# An antibody Fv against a Pseudarthrobacter Hpt domain

An aspartate sits on one helix of this site, with acidic neighbors on one side and hydrophobic ones on the other. It belongs to the target, an Hpt domain-containing protein from Pseudarthrobacter. Every structure and binding effect here is computed, not measured.

Target: MIDGVNPQVIQDLGRELNSPHAALRFLTDFLAMLPQRFTRIQSAVAAQDSEDAMDAVLSLKITAAMTGASETEAGCLALQASIKNEDFAVAQIQTRQLGDIVARLNQAAQPFSRAQGSFGPCAERR

Starting Fv: VH: EVQLVESGGGLVQPGGSLRLSCAASGFTISKYSIHWVRQAPGKGLEWVGAIKPEEGRINYADSVKGRFTISADTSKNTAYLQMNSLRAEDTAVYYCARGFDLLTIGYLNYWGQGTLVTVSS VL: DIQMTQSPSSLSASVGDRVTITCRASQVRIHTLAWYQQKPGKAPKLLIYAVDDLRSGVPSRFSGSGSGTDFTLTISSLQPEDFATYYCQQVIFYVLTFGQGTKVEIK

Here is the predicted structure of the unmutated complex.
């Protein structure tokens, strides 16, 4: 159980794929990439690079939706709208708010990451 | 500015091998996912596989697993598709395309013009 | 396996018509969906990403909608340059799947 992740979304995904292991692996990969995805958002918004910022925010938004990290998804949706409007003053504020959401999720995920044995960004998928 | 150019297509016999290249310019491939998508004559689009070099992640469609290998040489800013044990149904135009940064998930926002592979006896 | 089914496979329409193309996933809820336009002899072009976001430079007559397993591309007033084949595309667990395509032809 990870606070900030709706476990029903991962459970439903596992049932739909007939593979709870695949759904769990996706959740693990999402959590492992979370810091890097946020850092990229922060850098792209600070640079006012609309294309890079949009790419970065969608990468986090979509994977958050797929894992049931709804608060993270909502933060990305708000930021996406500001980037589309090229309102980078508002985007900077929303990036800070998203940073708080991501930090809470990272901290909540620590027990899960230890139970999985590693919290690395590189997955063995070939 | 962003450009992908495929090369290495041609005629090959069933059971043969061929290596395709995807030369990228205007961006650094290590930070993006590079996808291979094929289109048989008169048919729809079929995803073949993708590489995300920075993550060390490679994924394949079931139809090509065990026969095709995707790799990248980041020093040459080039991705490769090694095709072995080719079959007539592998005949297609092969495109490379760029996905979003840091993931193999999402949308293919830049495409090459494609290279034709014909597998025929 | 996840399959994406487009309807119709082809359609004939006149300039100015409203055109609707649907895309349905077989089993799994889809959280992100893209639409591509392809003209003969050309590579596909991304039109819509994240279900309903238009790519920069795509005319506002194009719109996307849907959720769960059912998605729609709408062209509100068909123009001569819109006669093409359209593909939907989803991704789950690092594997992309295209629909079979919908050919839009001039009547």
């Amino acid at each position: 159980m990870i606070d900030g992740v709706n476990p029903q979304v991962i459970q439903d995904l596992g049932r739909e794929l007939n593979s709870p292991h695949a759904a769990l692996r996706f959740l693990t990969d999402f959590l492992a990439m979370l810091p890097q995805r946020f850092t990229r958002i922060q850098s792209a918004v600070a640079a006012q690079d609309s294309e890079d910022a949009m790419d970065a925010v969608l990468s986090l938004k979509i994977t958050a939706a797929m894992t049931g990290a709804s608060e993270t998804e909502a933060g990305c949706l708000a930021l996406q709208a500001s980037i589309k409007n090229e309102d980078f003053a508002v985007a900077q504020i929303q990036t800070r708010q998203l940073g708080d959401i991501v930090a809470r999720l990272n901290q909540a995920a620590q027990p899960f990451s230890r139970a999985q044995g590693s919290f690395g960004p590189c997955a063995e998928r070939r | 500015e962003v450009q992908l150019v495929e090369s290495g297509g041609g005629l090959v016999q069933p059971g043969g091998s061929l290596r395709l290249s995807c030369a990228a310019s205007g961006f650094t491939i290590s930070k993006y996912s590079i996808h291979w998508v094929r289109q048989a004559p008169g048919k729809g689009l079929e995803w073949v596989g993708a590489i995300k070099p920075e993550e060390g992640r490679i994924n394949y469609a079931d139809s090509v697993k065990g026969r095709f290998t995707i790799s990248a040489d980041t020093s040459k800013n080039t991705a490769y598709l090694q095709m072995n044990s080719l079959r007539a149904e592998d005949t297609a135009v092969y495109y490379c395309a760029r996905g979003f940064d840091l993931l193999t998930i999402g949308y293919l926002n830049y495409w090459g013009q494609g290279t034709l592979v014909t597998v025929s006896s | 396996d996840i399959q994406m089914t487009q309807s119709p496979s082809s359609l004939s329409a006149s300039v100015g018509d409203r055109v609707t193309i649907t895309c349905r996933a077989s089993q799994v809820r889809i959280h992100t969906l893209a639409w591509y336009q392809q003209k003969p002899g050309k590579a596909p072009k991304l039109l819509i990403y994240a279900v309903d976001d238009l790519r920069s430079g795509v005319p506002s007559r194009f719109s996307g909608s849907g959720s769960g397993t059912d998605f729609t591309l709408t062209i509100s007033s068909l123009q001569p340059e819109d006669f093409a084949t359209y593909y939907c595309q989803q991704v789950i667990f690092y594997v992309l799947t295209f629909g079979q395509g919908t050919k839009v032809e001039i009547k």

That aspartate is Asp55. Binder residues carry VH or VL, and all others are the target's. Numbering is sequential along each chain. Each mutant is built on and compared with the working design, the best so far.

## Arg40, Glu51 and the CDR3 loops

The first mutant combines VH Asp101 to Tyr, VH Tyr110 to Leu and VL Tyr94 to Phe. The aspartate forms a salt bridge with Arg40, while the tyrosines hydrogen-bond to Glu51 and Asp29, respectively. With these mutations engineered in, the target is predicted to find the binder a looser partner. VH Tyr101 only grazes Arg40 and the other two disengage, so lost polar pairing probably explains the decline.

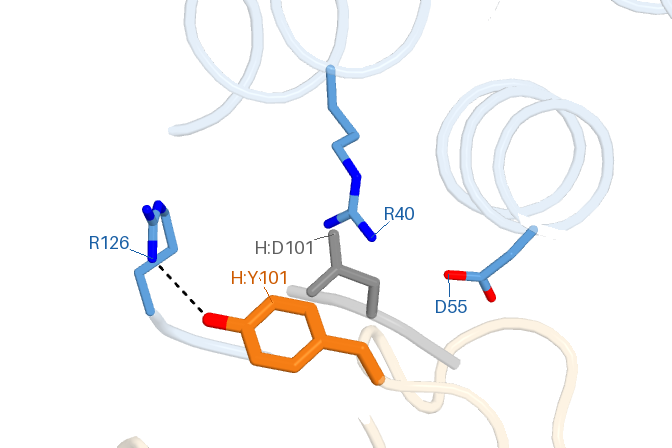
VH Asp101 to Tyr near Arg40 and Asp55, with the old side chain gray, the new one orange and target residues blue. Each close-up shows one of several predicted models, with close polar atoms joined by dashes; a bond that most other predictions lack is treated as absent in the text.

VH Asp101 to Tyr is next paired with VL Phe93 to Met, whose ring lies against Leu17, Ala22 and Phe26. Our model estimates that the pair diminishes binding. Methionine keeps those neighbors, which points to the missing Arg40 salt bridge as the likelier cost.

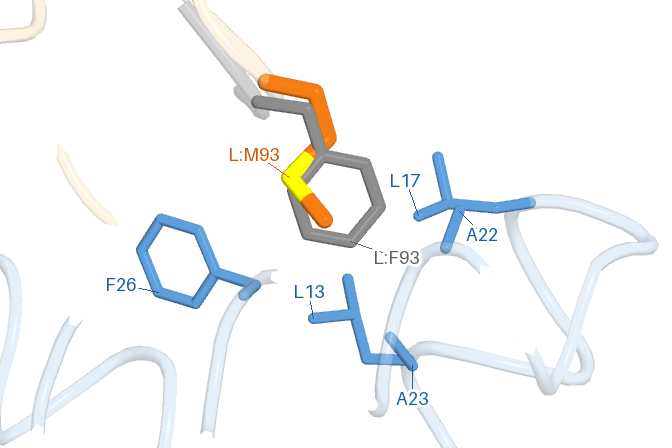
VL Phe93 to Met beside Leu17, Ala22 and Phe26.

VH Ile58 to Gln changes a residue with no stable contact, and VH Tyr110 to Phe removes the hydroxyl bonded to Glu51. These changes leave predicted affinity about the same, and neither is kept. The glutamine stays unengaged and the phenyl ring rests against Glu51, suggesting that the hydroxyl is dispensable.

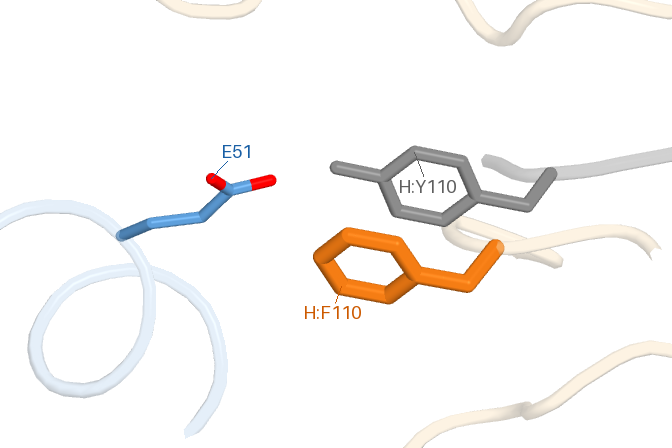
VH Tyr110 to Phe beside Glu51.

VH Leu103 to Phe and VL Ala50 to Glu replace residues that brush Arg37 and Leu58, respectively, while VL Tyr94 to Arg replaces the hydrogen-bond partner of Asp29. In predicted binding, this mutant is inferior to the working design. Yet VH Phe103 reaches Phe26, VL Glu50 pairs with Lys61, and VL Arg94 with Asp29. The contacts do not explain the drop.

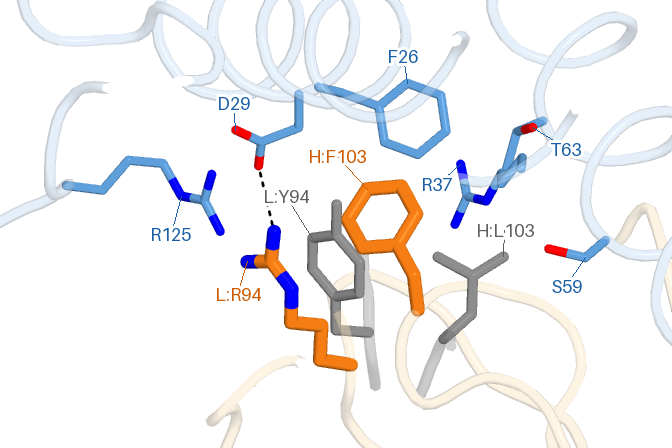
VL Tyr94 to Arg and VH Leu103 to Phe, with Phe26, Asp29 and Arg37.

## The Asp55 helix and its surroundings

VH Gly56 has no stable contact, and VH Ile105 only skims Ile62. If VH Gly56 to Asp and VH Ile105 to Tyr are introduced, the target is predicted to find a far tighter partner, and this becomes the working design. VH Asp56 forms a salt bridge with Arg125 in the target's tail. VH Tyr105 hydrogen-bonds to Asp55 and lies along Leu58, Ser59 and Ile62, a mixed surface that should suit a ring with a polar tip. The pose shifts, adding hydrogen bonds from the VH Lys31 backbone to Arg40 and from VH Tyr32 to Asp52. Either mutation could drive the gain.

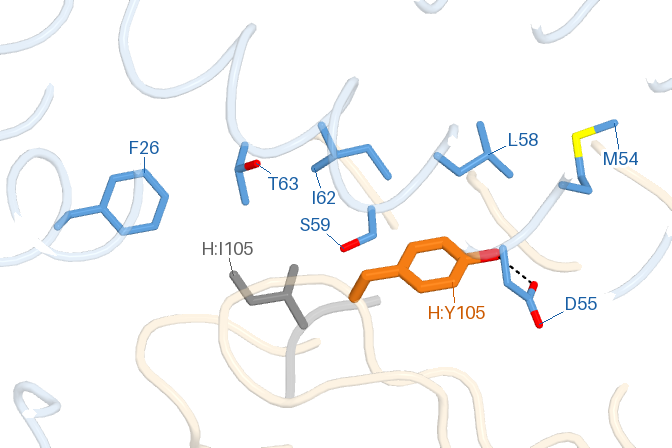
VH Ile105 to Tyr among Asp55, Leu58, Ser59 and Ile62.

The next mutations are VH Phe100 to Leu, VH Asn109 to Asp and VL Tyr49 to Phe. VH Phe100 covers Arg40, Asp55, Ala56 and Ser59, the asparagine grazes Glu51 and Asp55, and the tyrosine touches Leu58. Our model estimates sharply diminished binding. VL Phe49 still meets Leu58, but the leucine retains only Asp55 and the new carboxylate lies near Glu51. Reduced packing and charge repulsion plausibly shift the pose, which loses the VH Lys31 and VH Tyr32 bonds.

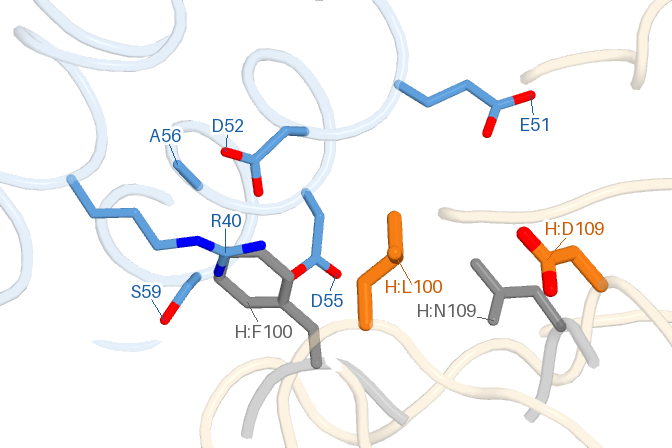
VH Phe100 to Leu and VH Asn109 to Asp, with Arg40, Glu51 and Asp55.

VH Lys52 to Tyr replaces a positive charge close to Arg40, and VH Asn109 to His enlarges the light contact with Glu51 and Asp55. The changes increase predicted affinity, and both carry forward. VH Tyr52 hydrogen-bonds to Arg40, while VH His109 sits against both acids and bonds to Asp55. Relief of repulsion and a better fit to the acids may both contribute.

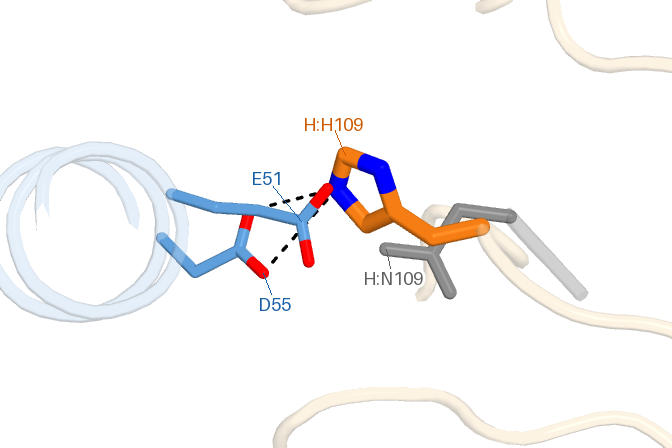
VH Asn109 to His beside Glu51 and Asp55.

## From Met66 to the Glu16 edge

VH Thr104 to Pro alters a contact with Phe26, Thr63 and Met66, and VL His31 to Asn alters another with Met66. For binding, the model puts this mutant far below the working design. Both positions lose Met66, and the pose moves, breaking hydrogen bonds to Arg40. Proline may force CDR-H3 into an unsuitable shape, though its effect is not isolated.

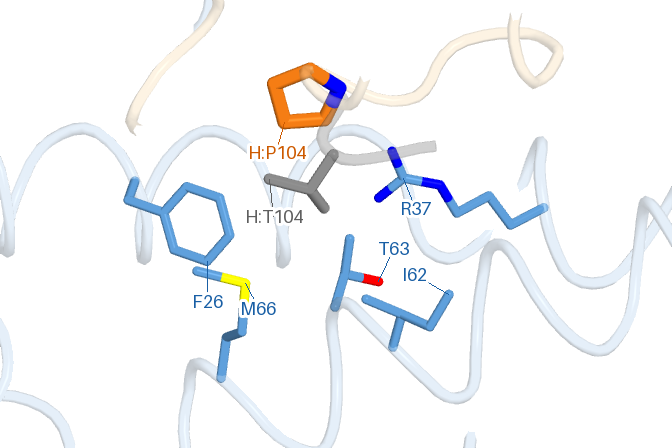
VH Thr104 to Pro near Phe26, Thr63 and Met66.

VL Arg29 lightly touches Glu16, and VL Tyr94 bonds to Asp29 and leans on Cys122. With VL Arg29 to Val and VL Tyr94 to Lys, the target is expected to find a far looser partner. The complex cannot be placed reliably, so the structural cause is uncertain.

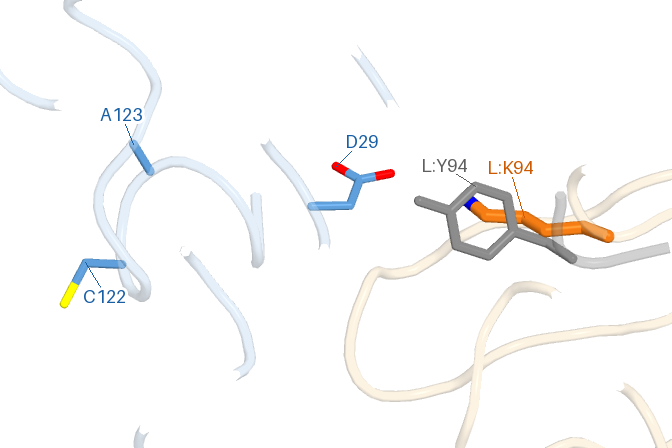
VL Tyr94 to Lys, with Asp29, Cys122 and Ala123.

VH Tyr107 to Arg, VL Asp53 to Asn and VL Phe93 to Leu come together. The tyrosine skims Leu58 and Ile62, the aspartate binds Gln80 and Lys84, and the phenylalanine meets Leu17, Ala22 and Phe26. Our model estimates boosted binding, making this the working design. VH Arg107 forms a salt bridge with Asp55, and the bond from VH His109 moves to Glu51. VL Leu93 keeps Leu17 and Phe26, while VL Asn53 gives up the Lys84 salt bridge. Added positive charge at the acidic patch is the likeliest benefit.

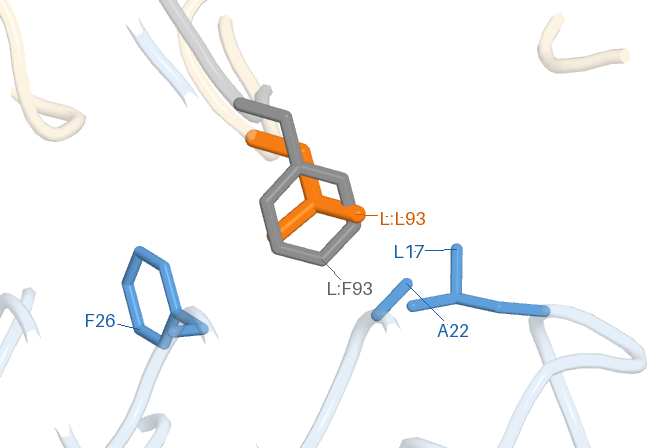
VL Phe93 to Leu beside Leu17, Ala22 and Phe26.

## Met33, Gln36 and the target's tail

VH Leu103 to Arg changes a residue nestled against Asp29, Met33 and Arg37, and VL Arg29 to His changes one now salt-bridged to Glu16. The pair decreases predicted affinity. VH Arg103 loses Arg37, VL His29 holds Glu16 only through a backbone hydrogen bond, and VH Ile58 releases the tail. Repulsion from Arg37 and the lost salt bridge are both plausible costs.

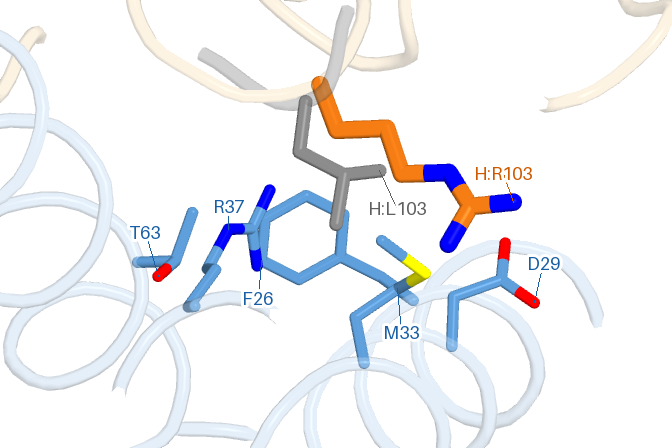
VH Leu103 to Arg near Asp29, Met33 and Arg37.

VH Glu55 to Tyr changes the residue against Gln36. VH Ile58 to Leu changes one that touches Arg126 and bonds backbone to backbone with Glu124. Modelled binding is on par with the working design, which stays. These contacts all persist, probably because they depend little on side-chain identity.

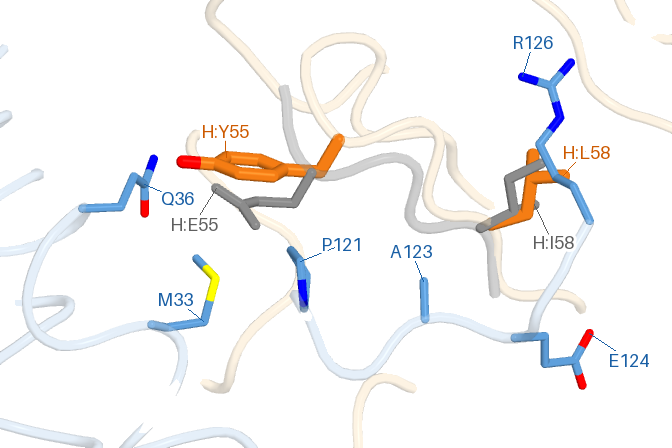
VH Ile58 to Leu and VH Glu55 to Tyr, with Gln36, Glu124 and Arg126.

## The acidic patch and Phe26

VH Tyr32 to Ile, VH Arg98 to Ala and VL Leu93 to Phe replace, in turn, a hydrogen bond to Asp52, a salt bridge to Glu51, and contacts with Leu17 and Phe26. The target is predicted to find this a far looser partner. Both VH positions disengage, and hydrogen bonds to Arg40 vanish. The restored VL Phe93 adds Ala22 and Arg25, so losing the acidic patch seems the more likely cause.

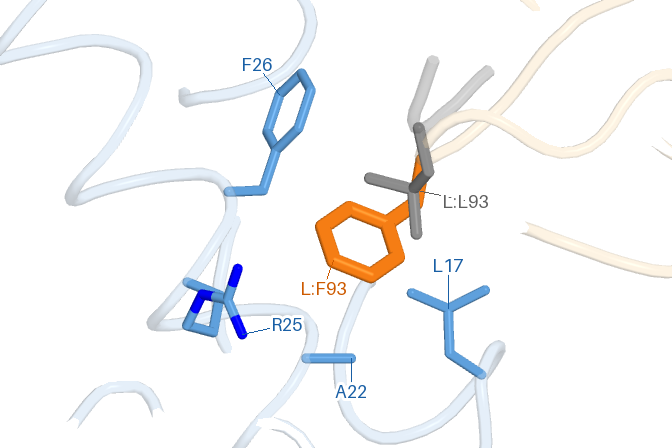
VL Leu93 to Phe among Leu17, Ala22, Arg25 and Phe26.

VH Thr104 to Asn alters the contact with Phe26 and Met66, while VH Tyr110 to Ala removes the side chain bonded to Glu51. Our model estimates essentially unchanged binding, and neither is adopted. Those contacts disappear, as does the bond from VH Tyr52 to Arg40. New packing of VH Asp101 and VH Leu102 against Met33 may compensate.

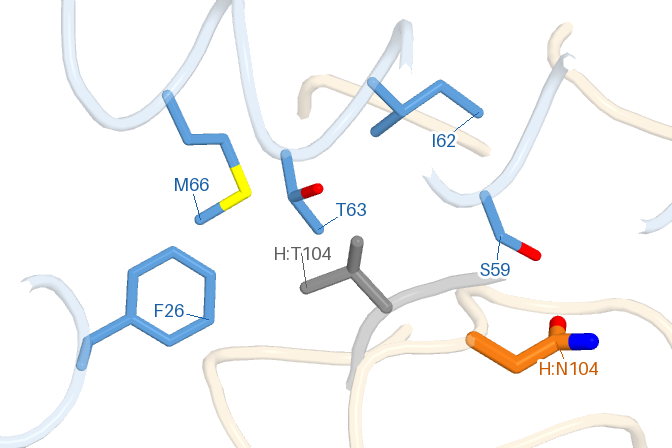
VH Thr104 to Asn near Phe26, Ser59 and Met66.

VH Tyr105 to Phe removes the hydroxyl bonded to Asp55, and VH Tyr110 to Gln replaces the ring against Glu51. The changes greatly decrease predicted affinity. VH Phe105 keeps only Leu58 and Ile62, VH Gln110 disengages, and the VH Lys31 and VH Tyr32 bonds break. Since mutants with Phe or Ala at VH position 110 hold level, the VH Tyr105 hydroxyl is probably the important loss.

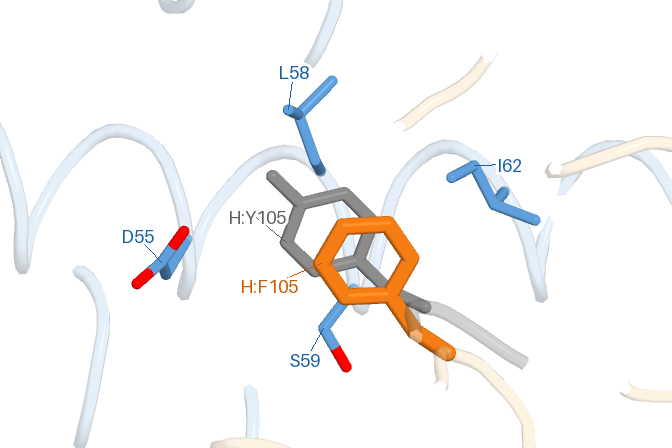
VH Tyr105 to Phe among Asp55, Leu58, Ser59 and Ile62.

## What this target wants

The best design carries VH Tyr52, VH Asp56, VH Tyr105, VH Arg107, VH His109, VL Asn53 and VL Leu93. Its predicted binding far exceeds that of the starting Fv, and its interface is modelled with confidence.

Final Fv: VH: EVQLVESGGGLVQPGGSLRLSCAASGFTISKYSIHWVRQAPGKGLEWVGAIYPEEDRINYADSVKGRFTISADTSKNTAYLQMNSLRAEDTAVYYCARGFDLLTYGRLHYWGQGTLVTVSS VL: DIQMTQSPSSLSASVGDRVTITCRASQVRIHTLAWYQQKPGKAPKLLIYAVDNLRSGVPSRFSGSGSGTDFTLTISSLQPEDFATYYCQQVILYVLTFGQGTKVEIK

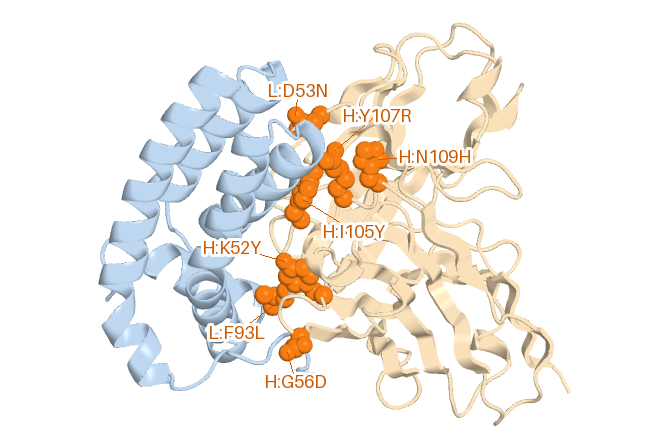
The final complex, with the target pale blue, the binder pale orange and side chains that differ from the start as orange spheres.

The predictions favor hydrogen-bond donors and positive charges facing Glu51, Asp52 and Asp55: tyrosines at VH 32 and 105, arginines at VH 98 and 107, and histidine at VH 109. Beside Arg40 they favor Phe at VH 100 and neutral Tyr at VH 52. Aspartate suits VH 101, which finally pairs with Arg37, and VH 56, which lies against Arg126. Around the rim, they support Leu at VH 103 against Met33, a hydrophobe at VL 93 against Leu17 and Phe26, Tyr at VL 94 for Asp29, and Arg at VL 29 for Glu16. VH 55, 58 and 110 appear more tolerant.

Because mutations come in groups, these preferences remain inferences. The predictions argue against an acid near Glu51, a positive charge near Arg37 or Arg40, proline at VH 104, and removing the polar groups that hold the acidic patch.